User: The target is the proteasome lid subunit RPN8/RPN11, a JAMM motif protein from Bacillales.

Target sequence: MGDAGRHNPLTGALDLTFDQHVFKTMIQHCLESRPLEACGLLSGKNDQGATTIFPMINILQKPDRFEMDPKQIREVLQHIKSKSNKLVGIYHSHPTAPPYPSKIDVAYANYPEVVYIIVSLMKPVPEVRCFRIVNHRIIPIQHRVM

Starting antibody Fv, numbered sequentially along each chain: VH: QVQLQESGPGLVKPSETLSLTCTVSGFSRGGLVIHWVRQAPGKGLEWLGVITYNGDTDYNTPFTSRLTISVDTSKNQFSLKLSSVTAADTAVYYCARQFQRAFLHWGQGTLVTVSS VL: EIVLTQSPDFQSVTPKEKVTITCRASQSVLSQLHWYQQKPDQSPKLLIKHRSILASGIPSRFSGSGSGTDFTLTINSLEAEDAATYYCQQTHEIPTTFGQGTKLEIK

A model of the two together, with the target as the first chain:
């Protein structure tokens, strides 16, 4: 008896689709926060669409790492759940580094089903890359803006 | 130190276009996000719109047909044009720089009076 | 659009006393609520960002607290220079909006 519905959910080239206003707001937040790392949370109806953005304050106020206030995280997650939505992404910026997870980013990635979005501001045009991080493995995710 | 300065005519005739400039100094290029806010005499603060350094804008709904915000990156200047003005557009106009979503730096404001 | 309602509209207060000003949002704005002080003939000045974070250079007698819909600005041991109009602002969604203001006068 086959169980086709329980195949590995990590296979296949899954995309993250951003609403245009969400993507634009994310980029703007990252740019305005320079030289500090910016960070925030993304939500949507399912795990493939980012339809709402929650810019967060980086309480470390550092250019090369970030931390969000645990109380504010809990409030946002509770808000997301109250709207019957899901946390779909966690983003942060690299003001002077490429759009690839650092060793610290990988070490603190505890949400294998969430897409990690890195916005690099190293070049004049911001570059965005998306990843899932599963058991310390970095899995590239393609993205689209609608 | 970041400083913002509004400039433009203080008197504008009804039906004409109000035109203001916000000049930003003391800030590295890239990442500037500039808001325009006005305050009618004796009244509260009214948000007009926002522009990013690359020219992306959002306007408050009542102003979408009359308001244009633009940027000249060679001069670090942000412009506001409000067409078809009436006496209701008499206000002090501010530009403000966004930082961490809050408006950290404000210009001193410029009074624009709409009168014949 | 999110409406912010401040209370009171006006308050006459005695120096050295504690003052509280409230701001209620018509829907949750999470922690995206900021406070400004405006003195006569001056531009607004940022006091508190993100509900409770004191802006640089602001005296520690100012503090902010709240939930996602109900926010409080507190001035501990009021000083004469604190006479001003105070505004809250939400940046949770566009259009960003301001409360109607609370005017604070010293007795």
């Amino acid at each position: 008896m086959g169980d086709a519905g329980r195949h590995n959910p990590l296979t296949g080239a899954l995309d993250l689709t951003f609403d245009q206003h969400v993507f634009k707001t994310m980029i703007q937040h990252c740019l305005e926060s320079r030289p500090l790392e910016a960070c925030g949370l993304l939500s949507g109806k399912n795990d493939q669409g980012a339809t709402t953005i929650f810019p967060m304050i980086n309480i470390l106020q550092k250019p090369d790492r970030f931390e969000m206030d645990p109380k504010q995280i809990r409030e946002v997650l509770q808000h997301i759940k109250s709207k019957s939505n899901k946390l779909v992404g966690i983003y942060h910026s690299h003001p002077t580094a490429p759009p690839y997870p650092s060793k610290i980013d990988v070490a603190y990635a505890n949400y294998p089903e969430v897409v990690y979005i890195i916005v690099s501001l190293m070049k004049p045009v911001p570059e965005v890359r998306c990843f899932r991080i599963v058991n310390h493995r970095i899995i590239p995710i393609q993205h689209r803006v609608m | 130190q970041v400083q913002l300065q509004e400039s433009g005519p203080g008197l504008v005739k009804p039906s004409e276009t109000l035109s203001l400039t916000c000049t930003v100094s003391g800030f590295s290029r890239g990442g500037l996000v500039i808001h325009w806010v006005r305050q009618a005499p004796g009244k509260g603060l009214e948000w007009l719109g926002v522009i990013t350094y690359n020219g992306d804008t959002d306007y408050n709904t009542p102003f979408t047909s009359r308001l244009t915000i633009s940027v000249d990156t060679s001069k670090n200047q942000f412009s506001l044009k409000l067409s078809s003005v009436t006496a209701a557009d008499t206000a002090v106009y501010y530009c403000a720089r966004q930082f961490q979503r809050a408006f950290l730096h404000w210009g001193q404001g410029t009074l624009v009076t709409v009168s014949s | 659009e999110i409406v912010l309602t401040q209370s009171p509209d006006f308050q006459s207060v005695t120096p050295k006393e504690k003052v509280t000003i409230t701001c209620r949002a018509s829907q949750s704005v999470l922690s995206q609520l900021h406070w400004y002080q405006q003195k006569p003939d001056q531009s607004p000045k940022l006091l508190i960002k993100h509900r409770s974070i004191l802006a640089s250079g602001i005296p520690s007698r100012f503090s902010g607290s709240g939930s996602g819909t109900d926010f409080t600005l507190t001035i501990n041991s009021l000083e004469a220079e604190d006479a001003a109009t105070y505004y809250c602002q939400q940046t949770h969604e566009i259009p960003t909006t301001f409360g109607q203001g609370t005017k604070l006068e010293i007795k």

Advisor: All structures and binding changes here are computed predictions, unconfirmed by measurement.

User: Is the interaction with the target likely to be reinforced by V to H at heavy position 33?

Advisor: No, likely undermined. Heavy V33, in CDR-H1, rests against target Q28. The variant has no reliable pose, but a larger, polar ring may fit poorly there. The starting design remains the incumbent, the best so far.

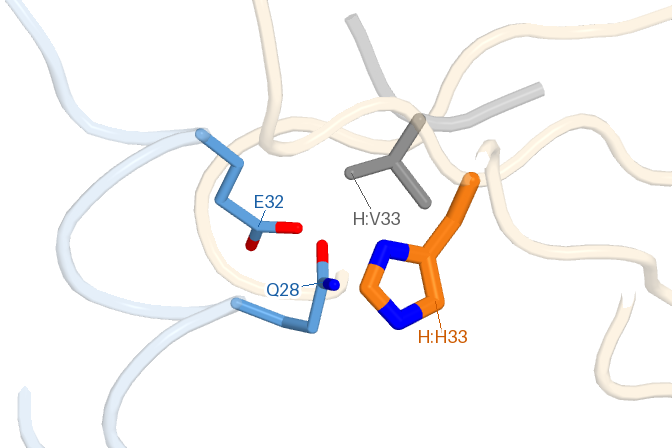
Heavy V to H at position 33 near target Q28 and E32, with the old side chain gray, the new one orange and target residues blue. In every panel, a dashed line is a polar contact in that particular model; the text follows the consensus of the predictions, so the two can differ.

User: Hypothetically, would D to F at heavy position 58 make binding worse or better?

Advisor: Worse, by prediction. Heavy D58, in CDR-H2, has no lasting target contact, and the variant cannot be placed with confidence, so contacts do not explain the loss.

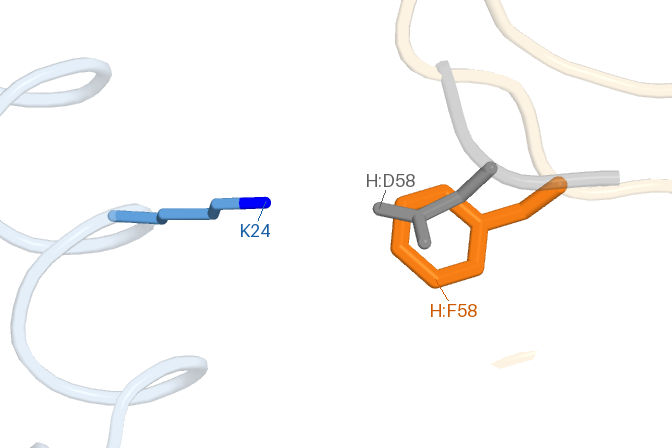
Heavy D to F at position 58, with target K24.

User: Will Q to F at heavy position 100 let the binder engage the target more strongly?

Advisor: No, it is predicted to engage much less strongly. Heavy Q100, in CDR-H3, lies against target I57 and makes a backbone hydrogen bond to target E32. The new pose is uncertain, but a bulky ring might push the loop away from both.

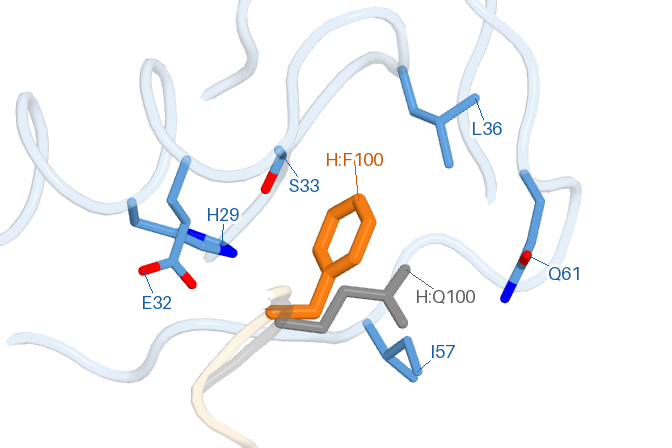
Heavy Q to F at position 100, laid onto the earlier design's pose, with target H29, E32, S33, L36, I57 and Q61.

User: Is the interaction likely to be reinforced by combining heavy G to N at position 31, D to W at 58 and R to Q at 101 with light H to L at 92?

Advisor: No, likely undermined severely. In the incumbent, heavy R101 meets target P55 and makes a backbone hydrogen bond to target E32. Heavy G31 grazes target L31 and E32, light H92 grazes target F54, and heavy D58 has no stable partner. With four mutations and no dependable pose, the blame cannot be assigned.

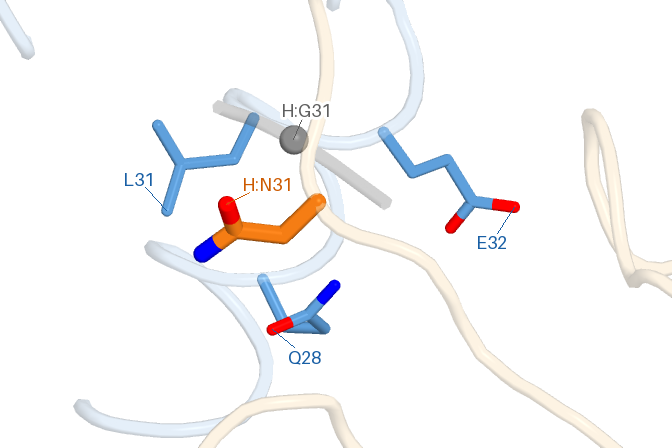
Heavy G to N at position 31, with target Q28, L31 and E32.

User: Would S to D at light position 28 make binding worse or better?

Advisor: Worse, in the model. Light S28, in CDR-L1, holds no consistent contact, and the variant's placement is unresolved, so the cause is unclear.

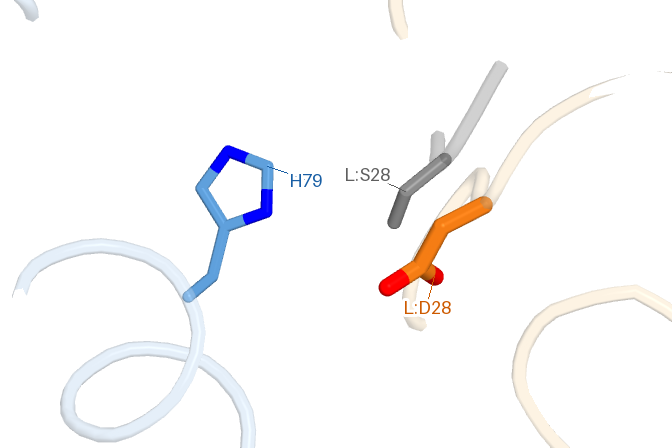
Light S to D at position 28, with target H79.

User: Will the binder engage more strongly with heavy F to Y at position 99, plus light S to G at 28, R to K at 51 and I to L at 53?

Advisor: No, it is expected to engage less strongly. Heavy F99 touches target S33, while light S28 has no regular partner. In CDR-L2, light I53 touches target I57, and light R51 forms a salt bridge with target E75, close to the like charge of target K71. Even conservative swaps could disturb these contacts, but no trustworthy pose shows which mutation matters.

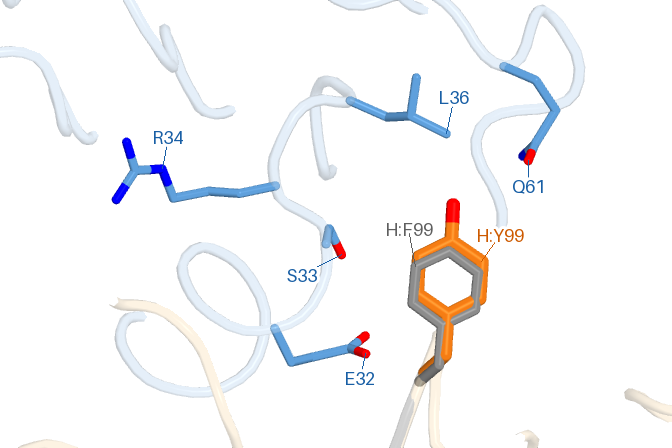
Heavy F to Y at position 99, with target E32, S33, R34, L36 and Q61.

User: Is the interaction likely to be reinforced by G to N at heavy position 31 alone?

Advisor: No, likely undermined. Heavy G31, in CDR-H1, only brushes target L31 and E32, and the variant has no settled pose. In this version of the loop, glycine's small size or flexibility may help.

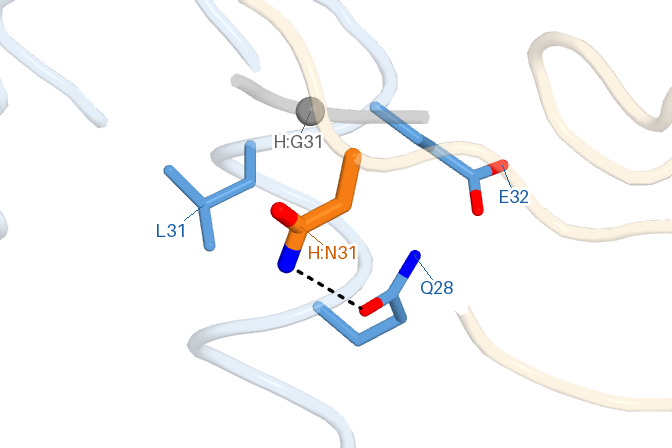
Heavy G to N at position 31, with target Q28, L31 and E32.

User: Hypothetically, would L to H at light position 30 make binding worse or better?

Advisor: Far worse, by prediction. Light L30, in CDR-L1, nestles against target F54 and H79. The new contacts are unknown, but those rings plausibly prefer an aliphatic neighbor to a polar one.

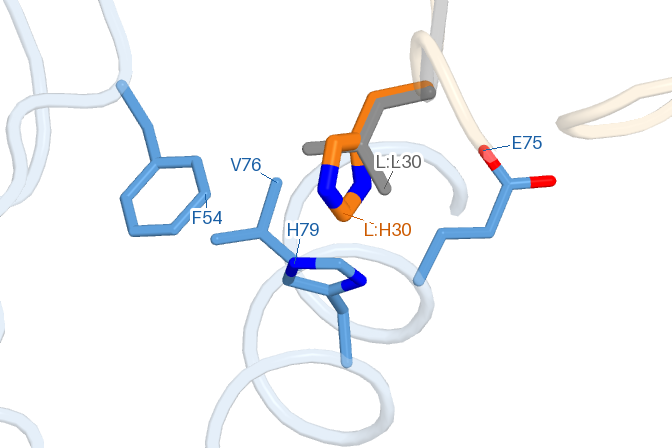
Light L to H at position 30, laid onto the earlier design's pose, with target F54, E75, V76 and H79.

User: Will G to V at heavy position 31 let the binder engage more strongly?

Advisor: No, less strongly, as modelled. No clear pose shows what replaces the glycine's faint contact with target L31 and E32. Both a polar and a nonpolar replacement lose here, which suggests limited room or backbone freedom in the current loop.

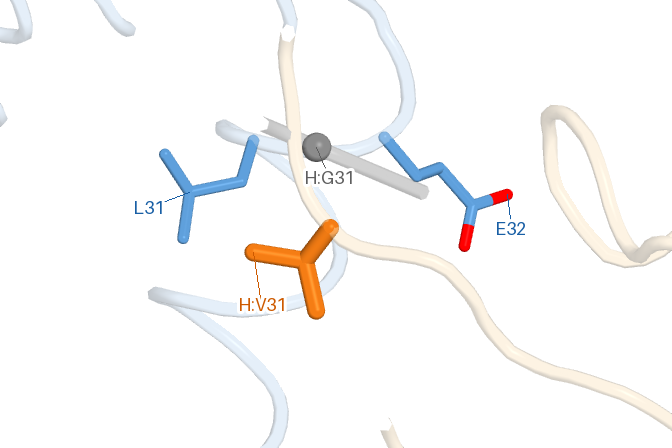
Heavy G to V at position 31, with target L31 and E32.

User: Is the interaction likely to be reinforced by R to H at heavy position 101?

Advisor: No, likely undermined. Heavy R101, in CDR-H3, leans on target P55 and has a backbone hydrogen bond to target E32. The variant's geometry is uncertain, but histidine is shorter and mostly neutral, so it may suit this acidic spot less well.

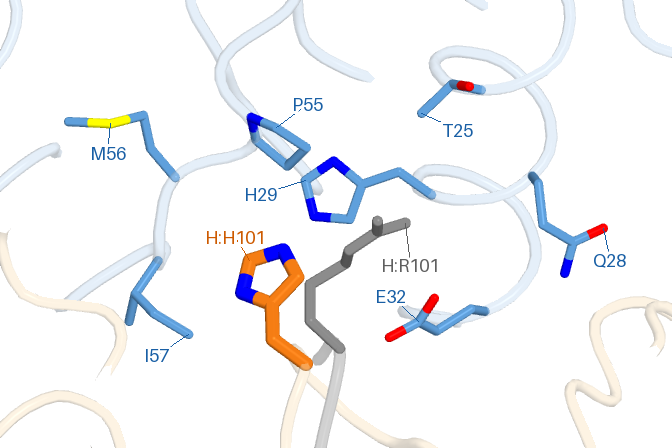
Heavy R to H at position 101, with target T25, Q28, H29, E32, P55, M56 and I57.

User: Would binding be worse or better with heavy Q to N at position 98, plus light L to Q at 30, I to L at 53 and H to Y at 92?

Advisor: Far worse, by prediction, so the starting design is still the incumbent. Heavy Q98 touches and hydrogen bonds to target E32. Light L30 contacts target F54 and H79, light I53 contacts target I57, and light H92 skims target F54. A polar residue at light 30 may again be costly, but this step neither isolates it nor yields a reliable pose.

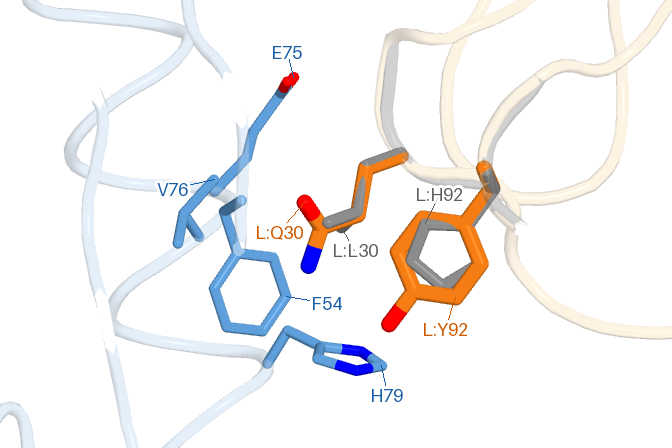
Light L to Q at position 30 and H to Y at 92, laid onto the earlier design's pose, with target F54, E75, V76 and H79.

User: Will Q to Y at light position 32 let the binder engage more strongly?

Advisor: Yes, much more strongly in the prediction, and this becomes the incumbent. Light Q32, in CDR-L1, hydrogen bonds to the backbone of target P55. Tyrosine keeps that bond and also packs against the proline. Aromatic rings pair well with proline, which probably explains the gain. Next door, light S31 trades packing against target Q72 for a hydrogen bond to it.

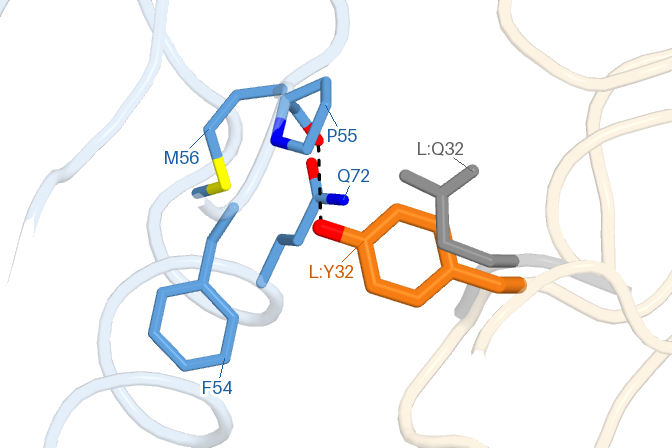
Light Q to Y at position 32, with target F54, P55, M56 and Q72.

User: Is the interaction likely to be reinforced by Q to K at heavy position 98?

Advisor: Yes, likely reinforced greatly, so it joins light Y32 in the incumbent. Heavy Q98, in CDR-H3, hydrogen bonds to target E32, whereas lysine lies against it. A positive charge near that acid may help, although no salt bridge is modelled.

The surroundings shift too. Heavy H35 gains a hydrogen bond to target E32, and heavy V33 gains contact with target L31 and E32. Heavy D56 loses a salt bridge with target K24, and heavy G31 and Q100 each lose a backbone hydrogen bond, to target Q28 and E32 respectively.

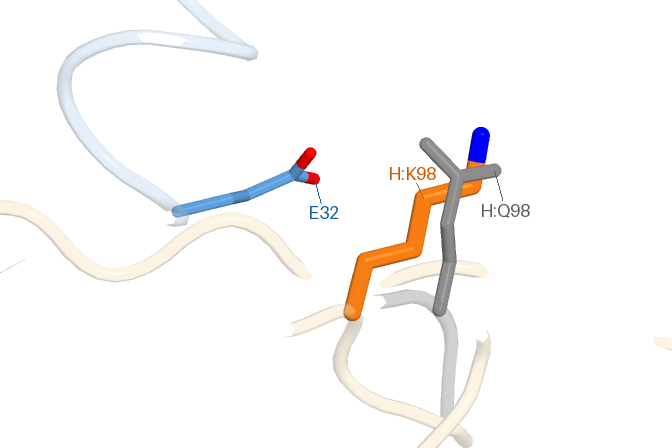
Heavy Q to K at position 98, with target E32.

User: Hypothetically, would L to I at light position 30 make binding worse or better?

Advisor: Neither: predicted binding is about the same, and the incumbent stays. Isoleucine keeps leucine's contacts with target F54 and H79 and adds target E75. Heavy T52 gains contact with target L31, but light I53 leaves target I57, and heavy Q100 loses its contact with target S33 and a backbone-to-backbone bond with target E32. These changes may cancel out.

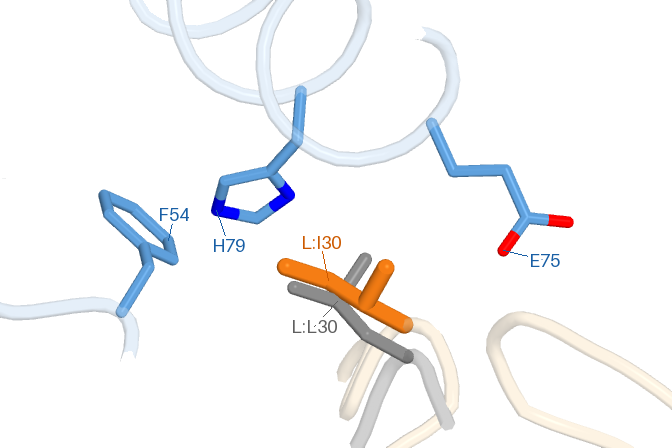
Light L to I at position 30, with target F54, E75 and H79.

User: Will the binder engage more strongly with heavy G to N at position 31, T to A at 52 and F to S at 99, plus light R to L at 51?

Advisor: No, it is predicted to engage far less strongly, and the incumbent stays. Heavy S99 loses the phenylalanine's contact with target S33, and light L51 gives up the salt bridge with target E75. Heavy Q100 also lets go of target E32 and S33.

Heavy N31 firms up a faint contact with target L31, while heavy A52 grazes that residue instead of target Q28. Heavy D58 gains a salt bridge with target K24 and a hydrogen bond to target Q28, and light S31 bonds to target E75. The losses seem to outweigh these gains, though no single mutation can be blamed.

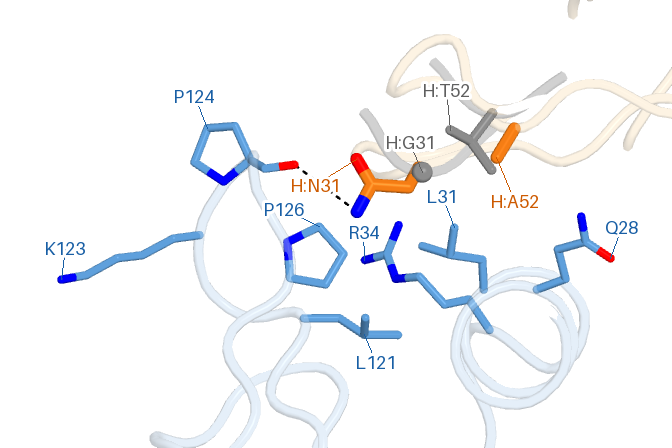
Heavy G to N at position 31 and T to A at 52, with target Q28, L31, R34, L121, K123, P124 and P126.

User: Is the interaction likely to be reinforced by heavy G to R at position 30, G to N at 31 and F to R at 99, plus light L to I at 30?

Advisor: Yes, likely reinforced, and all four enter the incumbent. Heavy G30 has a backbone hydrogen bond to target R34, whereas arginine reaches the backbone of target L121 and M122, despite the like charge of R34 nearby. Heavy N31 packs against and hydrogen bonds to target R34, which glycine only brushes. Heavy R99 exchanges contact with target S33 for hydrogen bonds to the backbone of target E32 and R34. Light I30 again adds target E75 to F54 and H79.

Elsewhere, heavy R101 gains a salt bridge with target E32, and heavy T52 and D58 meet target L31 and K24 respectively. Heavy Q100 loses its hold on target E32 and S33, as does light I53 on target I57. Since light I30 is neutral alone, the new heavy chain bonds may drive the gain. Heavy N31 loses alone in the starting design, so its effect may depend on its neighbors.

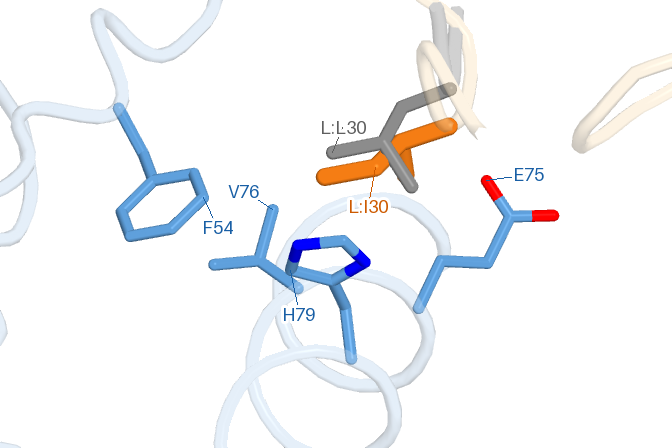
Light L to I at position 30, with target F54, E75, V76 and H79.

User: Which design ranks best overall, and what does this target want from a binder?

Advisor: The best design, predicted to bind far better than the start, is: VH: QVQLQESGPGLVKPSETLSLTCTVSGFSRRNLVIHWVRQAPGKGLEWLGVITYNGDTDYNTPFTSRLTISVDTSKNQFSLKLSSVTAADTAVYYCARKRQRAFLHWGQGTLVTVSS VL: EIVLTQSPDFQSVTPKEKVTITCRASQSVISYLHWYQQKPDQSPKLLIKHRSILASGIPSRFSGSGSGTDFTLTINSLEAEDAATYYCQQTHEIPTTFGQGTKLEIK

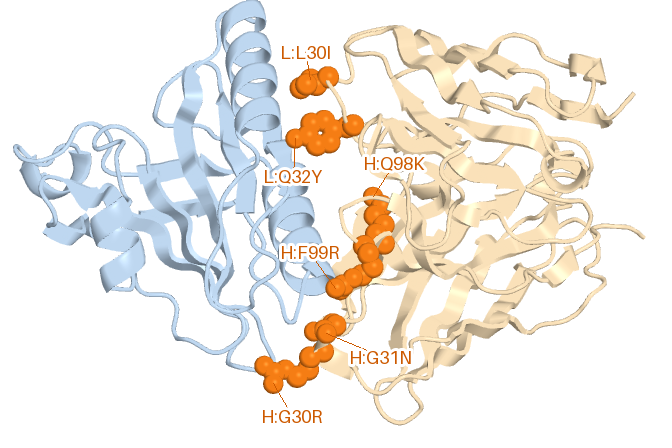
The whole final complex, with the target pale blue, the binder pale orange and side chains that differ from the start as orange spheres.

Its new residues are heavy R30, N31, K98 and R99, and light I30 and Y32.

Around target E32, the predictions favor long, positive side chains at heavy 98 and 101, with a compact valine at heavy 33. Heavy R30, N31 and R99 are favored as a group, offering hydrogen bonds to target R34 and the backbone of target E32, L121 and M122.

For the light chain, they favor a tyrosine at 32 that both packs against and bonds to target P55, and leucine or isoleucine at 30 against target F54 and H79. Light R51 keeps its salt bridge with target E75, though no step tests it alone.

They disfavor polar residues at light 30, histidine at heavy 33 or 101, and phenylalanine at heavy 100. Even positions with little contact need care: phenylalanine at heavy 58, aspartate at light 28, and asparagine or valine alone at heavy 31 all weaken predicted binding in the starting design.